# Substitutions in a nanobody designed against a mannose-6-phosphate isomerase type II C-terminal domain-containing protein

A glutamate on a β-strand of the target was approached by all three complementarity-determining regions (CDRs) of the starting nanobody. The target was a mannose-6-phosphate isomerase type II C-terminal domain-containing protein, or possibly one domain of it. All structures and effects on binding described here came from computation, and none was measured.

Target sequence: MTPFKRNIETFTVERPWGRFEQFTQNEVTTVKLHFIEPNKSLSLQYHNHRDELWHIVSGYPILTIGENKINAKPGDEFMIAKLEKHRIEAKDDVVQLLEISYDNNFDEEDIIRIEDKYGRA

Starting nanobody: QVQLVESGGGLVQAGGSLRLSCAASGRTSILMKMGWFRQAPGKEREFVAAILRIFGRTYYADSVKGRFTISRDNAKNTVYLQMNSLKPEDTAVYYCAAAKYGISDVGESDFDYWGQGTQVTVSS

Co-folded model of the target and the binder:
């Protein structure tokens, strides 16, 4: 249960104008917004040292998490554990994926590519 | 390797209230959605309420909207179902359920782990 000793303070607050959704407060994180063009995908990959929160901002991608394929839609949320293989694939629409990595020592080279359609494996 | 244990069931008069609890243990870090289903004698198990982990979005069956409230205490890995204005038709075994993915679909097949259930009986 070690990864959840952090009190991840995510929440939604309703306001007269709408709402906001807060992903983090005073946590060391690396945040990326991925734009995945139609019919493109990330590599099938995993990381040795980080957990990632995935939030689908737009689009209707197909996710691979472990051995499962999942059809996702805007607002869907996923926790990707370290060592867990994962991929996101866009269909006919551009996909925007918000990725939040919880790792004090984030390393962009901490990536093991299993399958890569673009020859980078 | 996730265990769910319900508590708080019992006998209550119509119009009364109960609060159910579901404590999760084991590999709880993988859980992105928790919720409640119920099954009355001779009926199919039906969805009652669910709450997503990250933003606390909630979903309710139409039959309980406005009367039941689901909430979550992340520090305790516990979800609660506050049941107000109870009716005899709310009599059922209530099951806690949890899922690895925070998708908004709330069918039985969208949940991966199940508790053993707690009986709620609402008398006239």

Residues were numbered sequentially along each chain, without an antibody numbering scheme. The glutamate was target E77, contacted by M32 in CDR1, L52 and I54 in CDR2, and G102 in CDR3. Toward the edges of the site, binder R57 and D105 formed salt bridges with target E21 and K73, respectively. Each step altered the nanobody and was compared with the best design so far.

## 1. L52N/R53L

With L52N/R53L in CDR2, predicted affinity fell. L52 had packed against target E77, while R53 had only grazed target I8, T10, E77 and M79. The variant could not be placed reliably on the target. A shorter, polar asparagine may have replaced the leucine's packing poorly, but the two effects could not be separated. The starting design was kept.

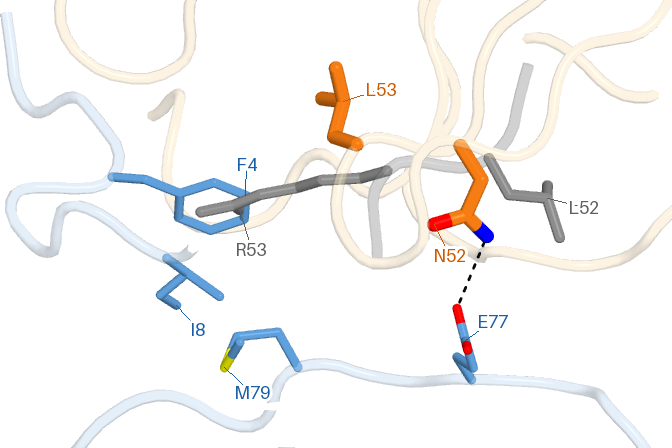
L52N/R53L is shown near target F4, I8, E77 and M79, with old side chains in gray, new ones in orange and target residues in blue. These views use one predicted model apiece and draw its polar contacts as dashes; the discussion ignores those that don't recur across predictions.

## 2. G26W/M32R

Predicted affinity fell after G26W/M32R in CDR1. G26 had no consistent target contact, whereas M32 had lain against target E77, F78 and M79. No dependable binding mode emerged. Although arginine can pair with glutamate, its charge may have suited the neighboring nonpolar side chains poorly, and tryptophan could also have disturbed the loop. Neither substitution was retained.

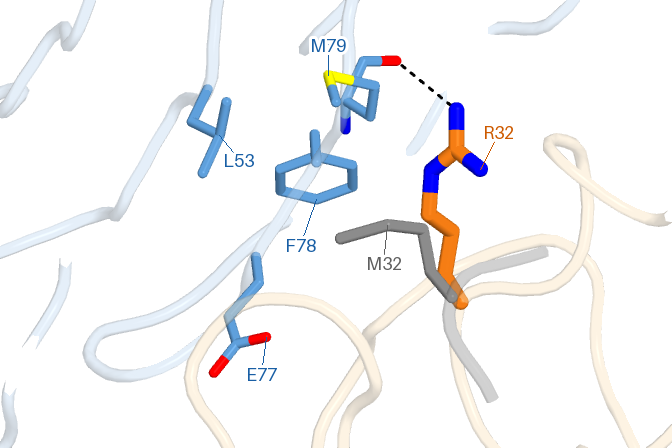
M32R is shown with target L53, E77, F78 and M79.

## 3. T28F/F55Y

The pair T28F/F55Y brought a fall in predicted affinity. T28 in CDR1 had not engaged the target. F55 in CDR2 had packed against target E21, F23 and H55, with its backbone hydrogen-bonded to target T12. The variant's placement was uncertain, so a poor fit for the added hydroxyl remained only a possibility. The starting design stayed in place.

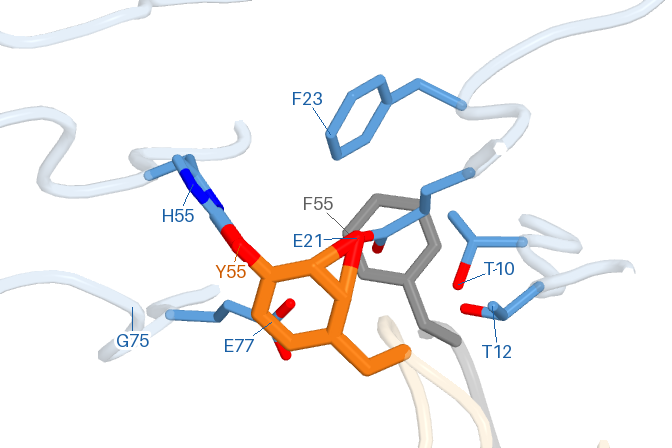
F55Y is shown among target T10, T12, E21, F23, H55 and E77.

## 4. S29D/I30R

When S29D/I30R was introduced into CDR1, predicted affinity rose. S29 had brushed target P3, F4 and M79, and D29 made no lasting contact. I30 had lacked a partner, but R30 formed a salt bridge with target E84 and a hydrogen bond to the backbone of target M79. Arginine's reach and positive charge plausibly explained the gain, although it was not tested alone. This variant became the best design so far.

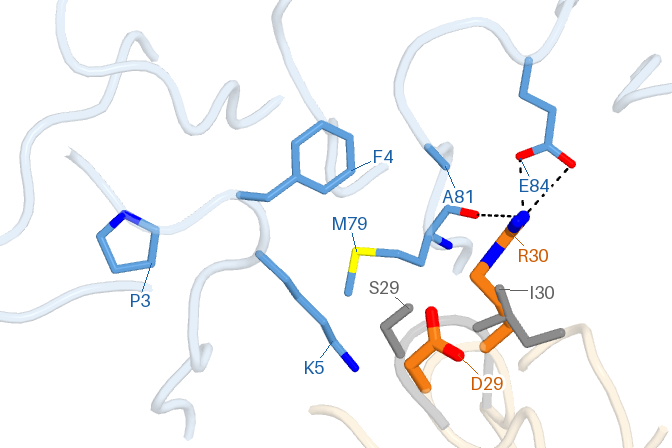
S29D/I30R is shown with target P3, F4, M79, A81 and E84.

## 5. R53L/I54L/Y101W/G102S

R53L/I54L/Y101W/G102S was followed by a sharp fall in predicted affinity. In CDR2, R53 had been marginal, while I54 had packed on target T10, L53 and E77 and hydrogen-bonded through its backbone to T10 and E77. In CDR3, Y101 had covered target I65, I70 and F78 and hydrogen-bonded to N68, and G102 had paired backbone to backbone with target E77. The variant had no reliable bound arrangement. Larger side chains may have crowded the CDR3 contacts, and the step 4 design was kept.

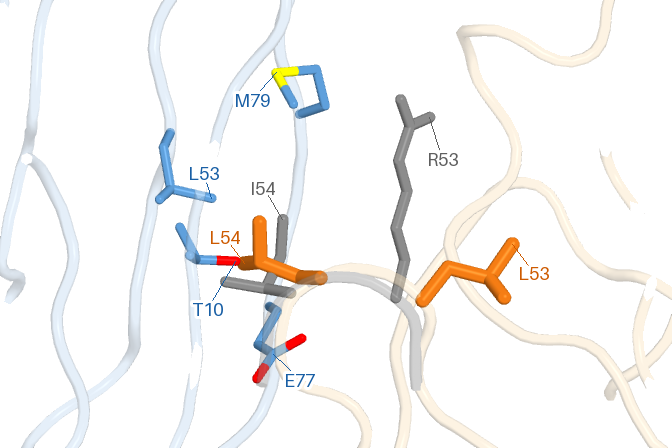
R53L/I54L is shown near target T10, L53, E77 and M79, with the variant superimposed on the earlier design's pose.

## 6. M32F/I54L

M32F/I54L left predicted affinity essentially unchanged. F32 packed on target L53 and M79, giving up the methionine's contacts with E77 and F78. L54 preserved the isoleucine's contacts, while binder R30 lost its hydrogen bond to target M79. Both positions appeared to accept another nonpolar side chain, though opposing effects could have canceled. The pair was not carried forward.

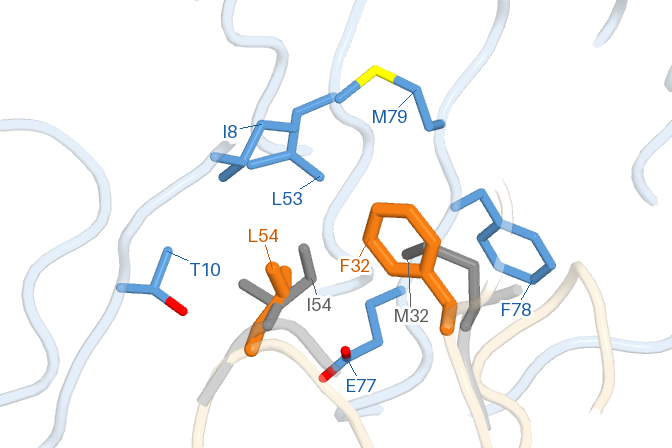
M32F/I54L is shown with target T10, L53, E77, F78 and M79.

## 7. F55H/G102K

For F55H/G102K, predicted affinity fell. F55 had rested against target T10, E21, Q22, F23 and H55, and G102 had supplied the backbone hydrogen bond to target E77. The model gave no trustworthy complex. Histidine offered a smaller, more polar ring, and lysine added bulk where the backbones met, so either could have contributed. Both were discarded.

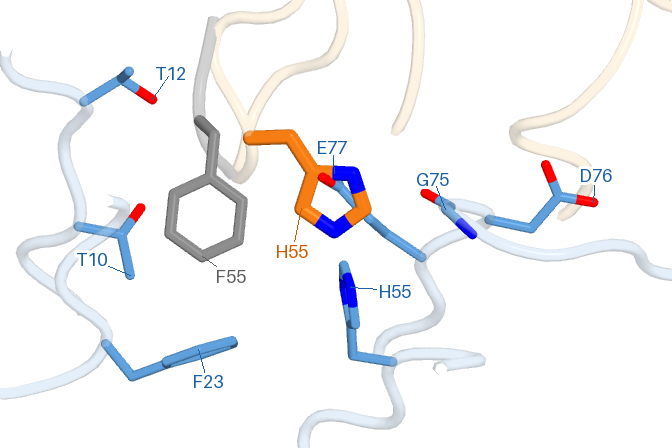
F55H is shown near target T10, T12, F23, H55 and E77, with the variant overlaid on the earlier design's pose.

## 8. K100Y/G102S

After K100Y/G102S in CDR3, predicted affinity fell steeply. K100 had made only glancing contact with target N68, and the variant could not be positioned with confidence. As in steps 5 and 7, G102 had been replaced, suggesting that backbone pairing with target E77 needed glycine's small size or flexibility. A contribution from the tyrosine could not be excluded. The step 4 design remained the best so far.

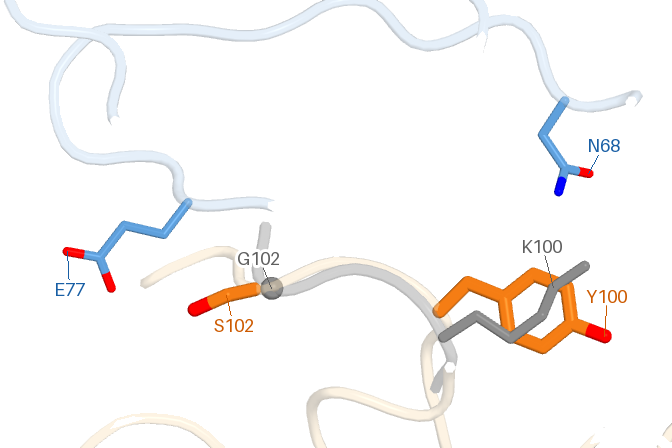
K100Y/G102S is shown beside target N68 and E77.

## 9. R30D/F55N/Y101R/D105L

Combining R30D/F55N/Y101R/D105L produced a large fall in predicted affinity. The substitutions put a negative charge where R30 had paired with target E84, removed two packing aromatic rings, and eliminated the carboxylate that had paired with target K73. No credible binding mode was found, and any of these changes could have mattered. None was kept.

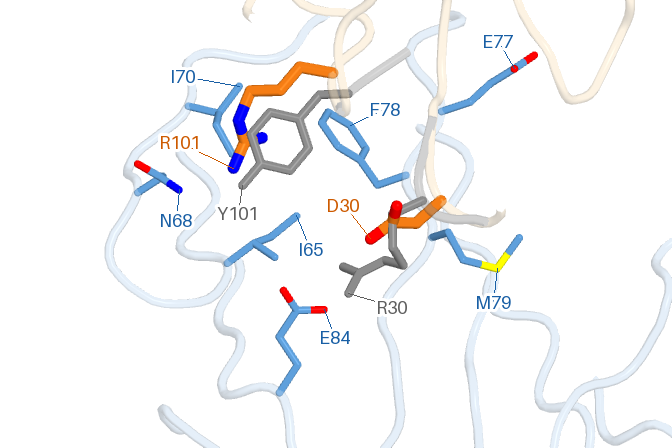
R30D and Y101R are shown with target I65, N68, I70, F78, M79 and E84, with the variant placed on the earlier design's pose.

## 10. L31I/I54L

Predicted affinity rose with L31I/I54L. Neither side chain at CDR1 position 31 contacted the target consistently. L54 retained the packing on target T10, L53 and E77 and the hydrogen bond to T10, but lacked the one to E77. These contacts did not explain the gain. Both substitutions entered the best design so far.

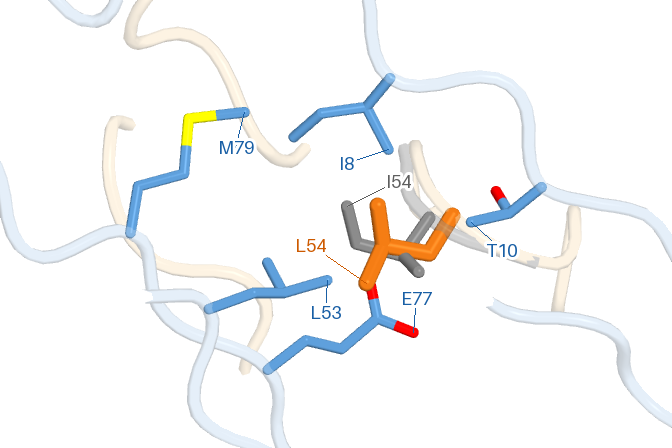
I54L is shown with target I8, T10, L53, E77 and M79.

## 11. D29G/R30T/G102K/S104V

With D29G/R30T/G102K/S104V, predicted affinity fell markedly. In the step 10 design, D29 had hydrogen-bonded to the backbone of target F4, and R30 had packed on F4 while holding target M79 and E84. The backbones of G102 and S104 had bonded to target E77 and D76, respectively. The variant's position was unresolved, perhaps because attachments in both CDR1 and CDR3 were disturbed. It was set aside.

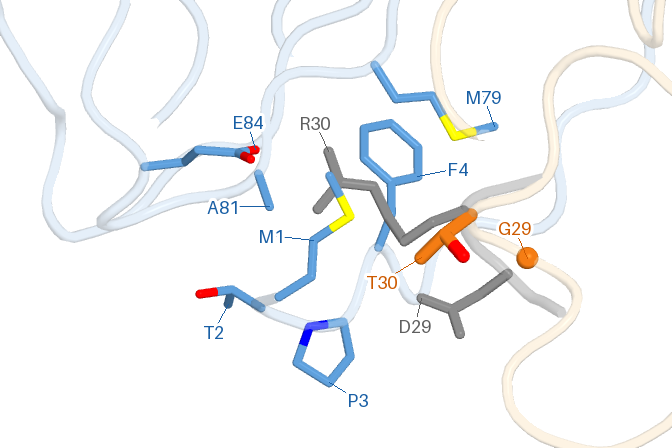
D29G/R30T is shown near target F4, M79, A81 and E84, with the variant superimposed on the earlier design's pose.

## 12. D29F/R30S

The CDR1 pair D29F/R30S led to a fall in predicted affinity. F29 packed on target R6 and M79 in place of the hydrogen bond to F4, and S30 kept none of the arginine's contacts. The new aromatic packing apparently did not make up for the lost interactions. The step 10 design was retained.

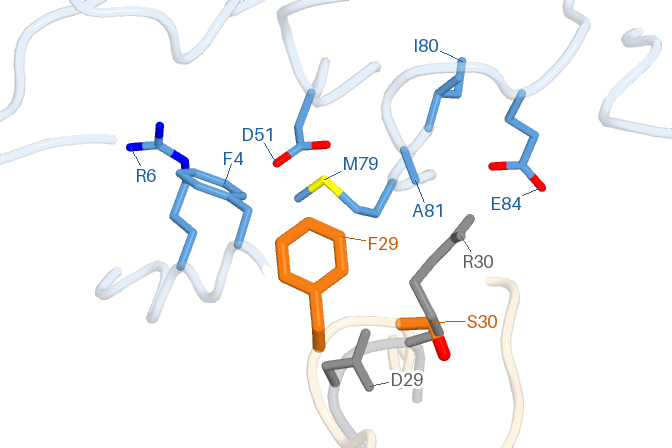
D29F/R30S is shown with target F4, R6, M79 and E84.

## 13. R53V/K100L/I103T/S109E

On introducing R53V/K100L/I103T/S109E, predicted affinity rose. V53 gave up the arginine's packing on target M79, while L100 packed on target M1 instead of skimming N68. T103 kept contact with target D76 and F78 but lost I70, and position 109 stayed without a steady partner. Binder F55 also gained packing on target E77. The added packing may have outweighed the losses, but no substitution could be credited alone. All four joined the best design so far.

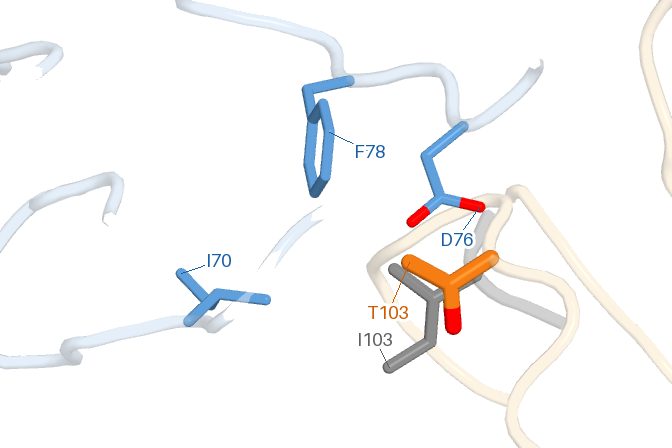
I103T is shown with target I70, D76 and F78.

## 14. R30M/S104M

Predicted affinity fell sharply for R30M/S104M. R30 had packed on target M1 and F4, bonded to the T2 and M79 backbones and paired with E84, whereas M30 merely grazed F4. M104 kept the backbone bond to target D76 but exchanged serine's hydrogen bond to K73 for packing on K73 and G75. Binder Y101 gained packing on target N68, while L54 and L100 lost packing on target T10 and M1, respectively. Methionine probably could not replace the polar interactions, and the step 13 design was kept.

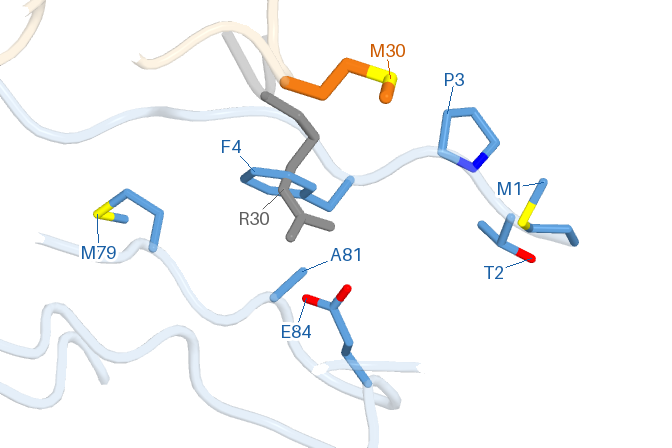
R30M is shown with target M1, T2, F4, M79 and E84.

## 15. R30H/F55I/S104H/D105Y

R30H/F55I/S104H/D105Y gave a large fall in predicted affinity. It shortened the side chain that had reached target E84, removed the ring packed against target F11 and F23, and replaced both polar partners of target K73. No reliable complex was obtained. Any relief of repulsion between binder D105 and target D76 was presumably outweighed, and the variant was not adopted.

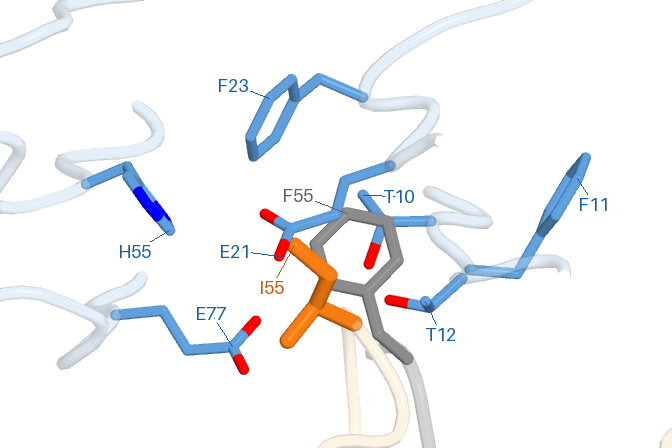
F55I is shown among target T10, F11, T12, E21, F23 and E77, with the variant overlaid on the earlier design's pose.

## The resulting design and the preferences of the site

The best design overall came from step 13 and carried S29D/I30R/L31I/R53V/I54L/K100L/I103T/S109E. Its predicted affinity was far above that of the starting nanobody, with moderate confidence in the modelled interface.

Final nanobody: QVQLVESGGGLVQAGGSLRLSCAASGRTDRIMKMGWFRQAPGKEREFVAAILVLFGRTYYADSVKGRFTISRDNAKNTVYLQMNSLKPEDTAVYYCAAALYGTSDVGEEDFDYWGQGTQVTVSS

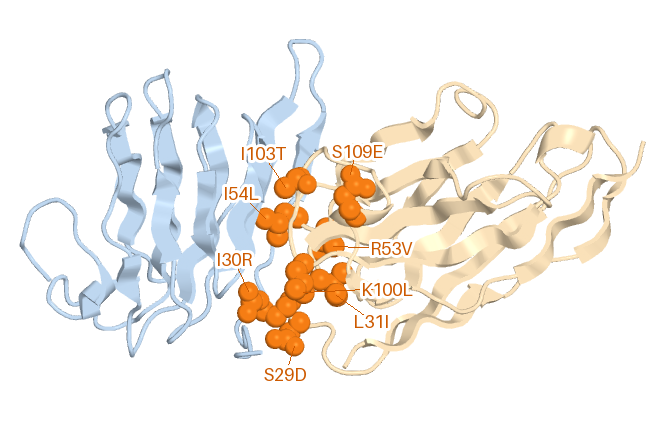
The final complex is shown with the target in pale blue, the nanobody in pale orange and side chains that differ from the start as orange spheres.

Because substitutions were always combined, preferences at single positions remained inferences. In CDR1, the predictions favored arginine at 30, long enough to reach target E84 and the neighboring backbones, with D29 bonded to target F4. Position 32 accepted methionine or phenylalanine beside target M79. In CDR2, they favored an aliphatic side chain at 54, against target T10, L53 and E77, and phenylalanine at 55, against target F23 and its neighbors. The salt bridge from R57 to target E21 persisted but was never tested.

In CDR3, the favored arrangement placed Y101 over target I65, I70 and F78, glycine at 102 against the E77 backbone, and the small polar residues S104 and D105 beside target K73. The predictions argued against shortening, neutralizing or reversing the charge of R30, replacing F55 or Y101, adding a side chain at 102, or trading the polar contacts with target K73 for bulk.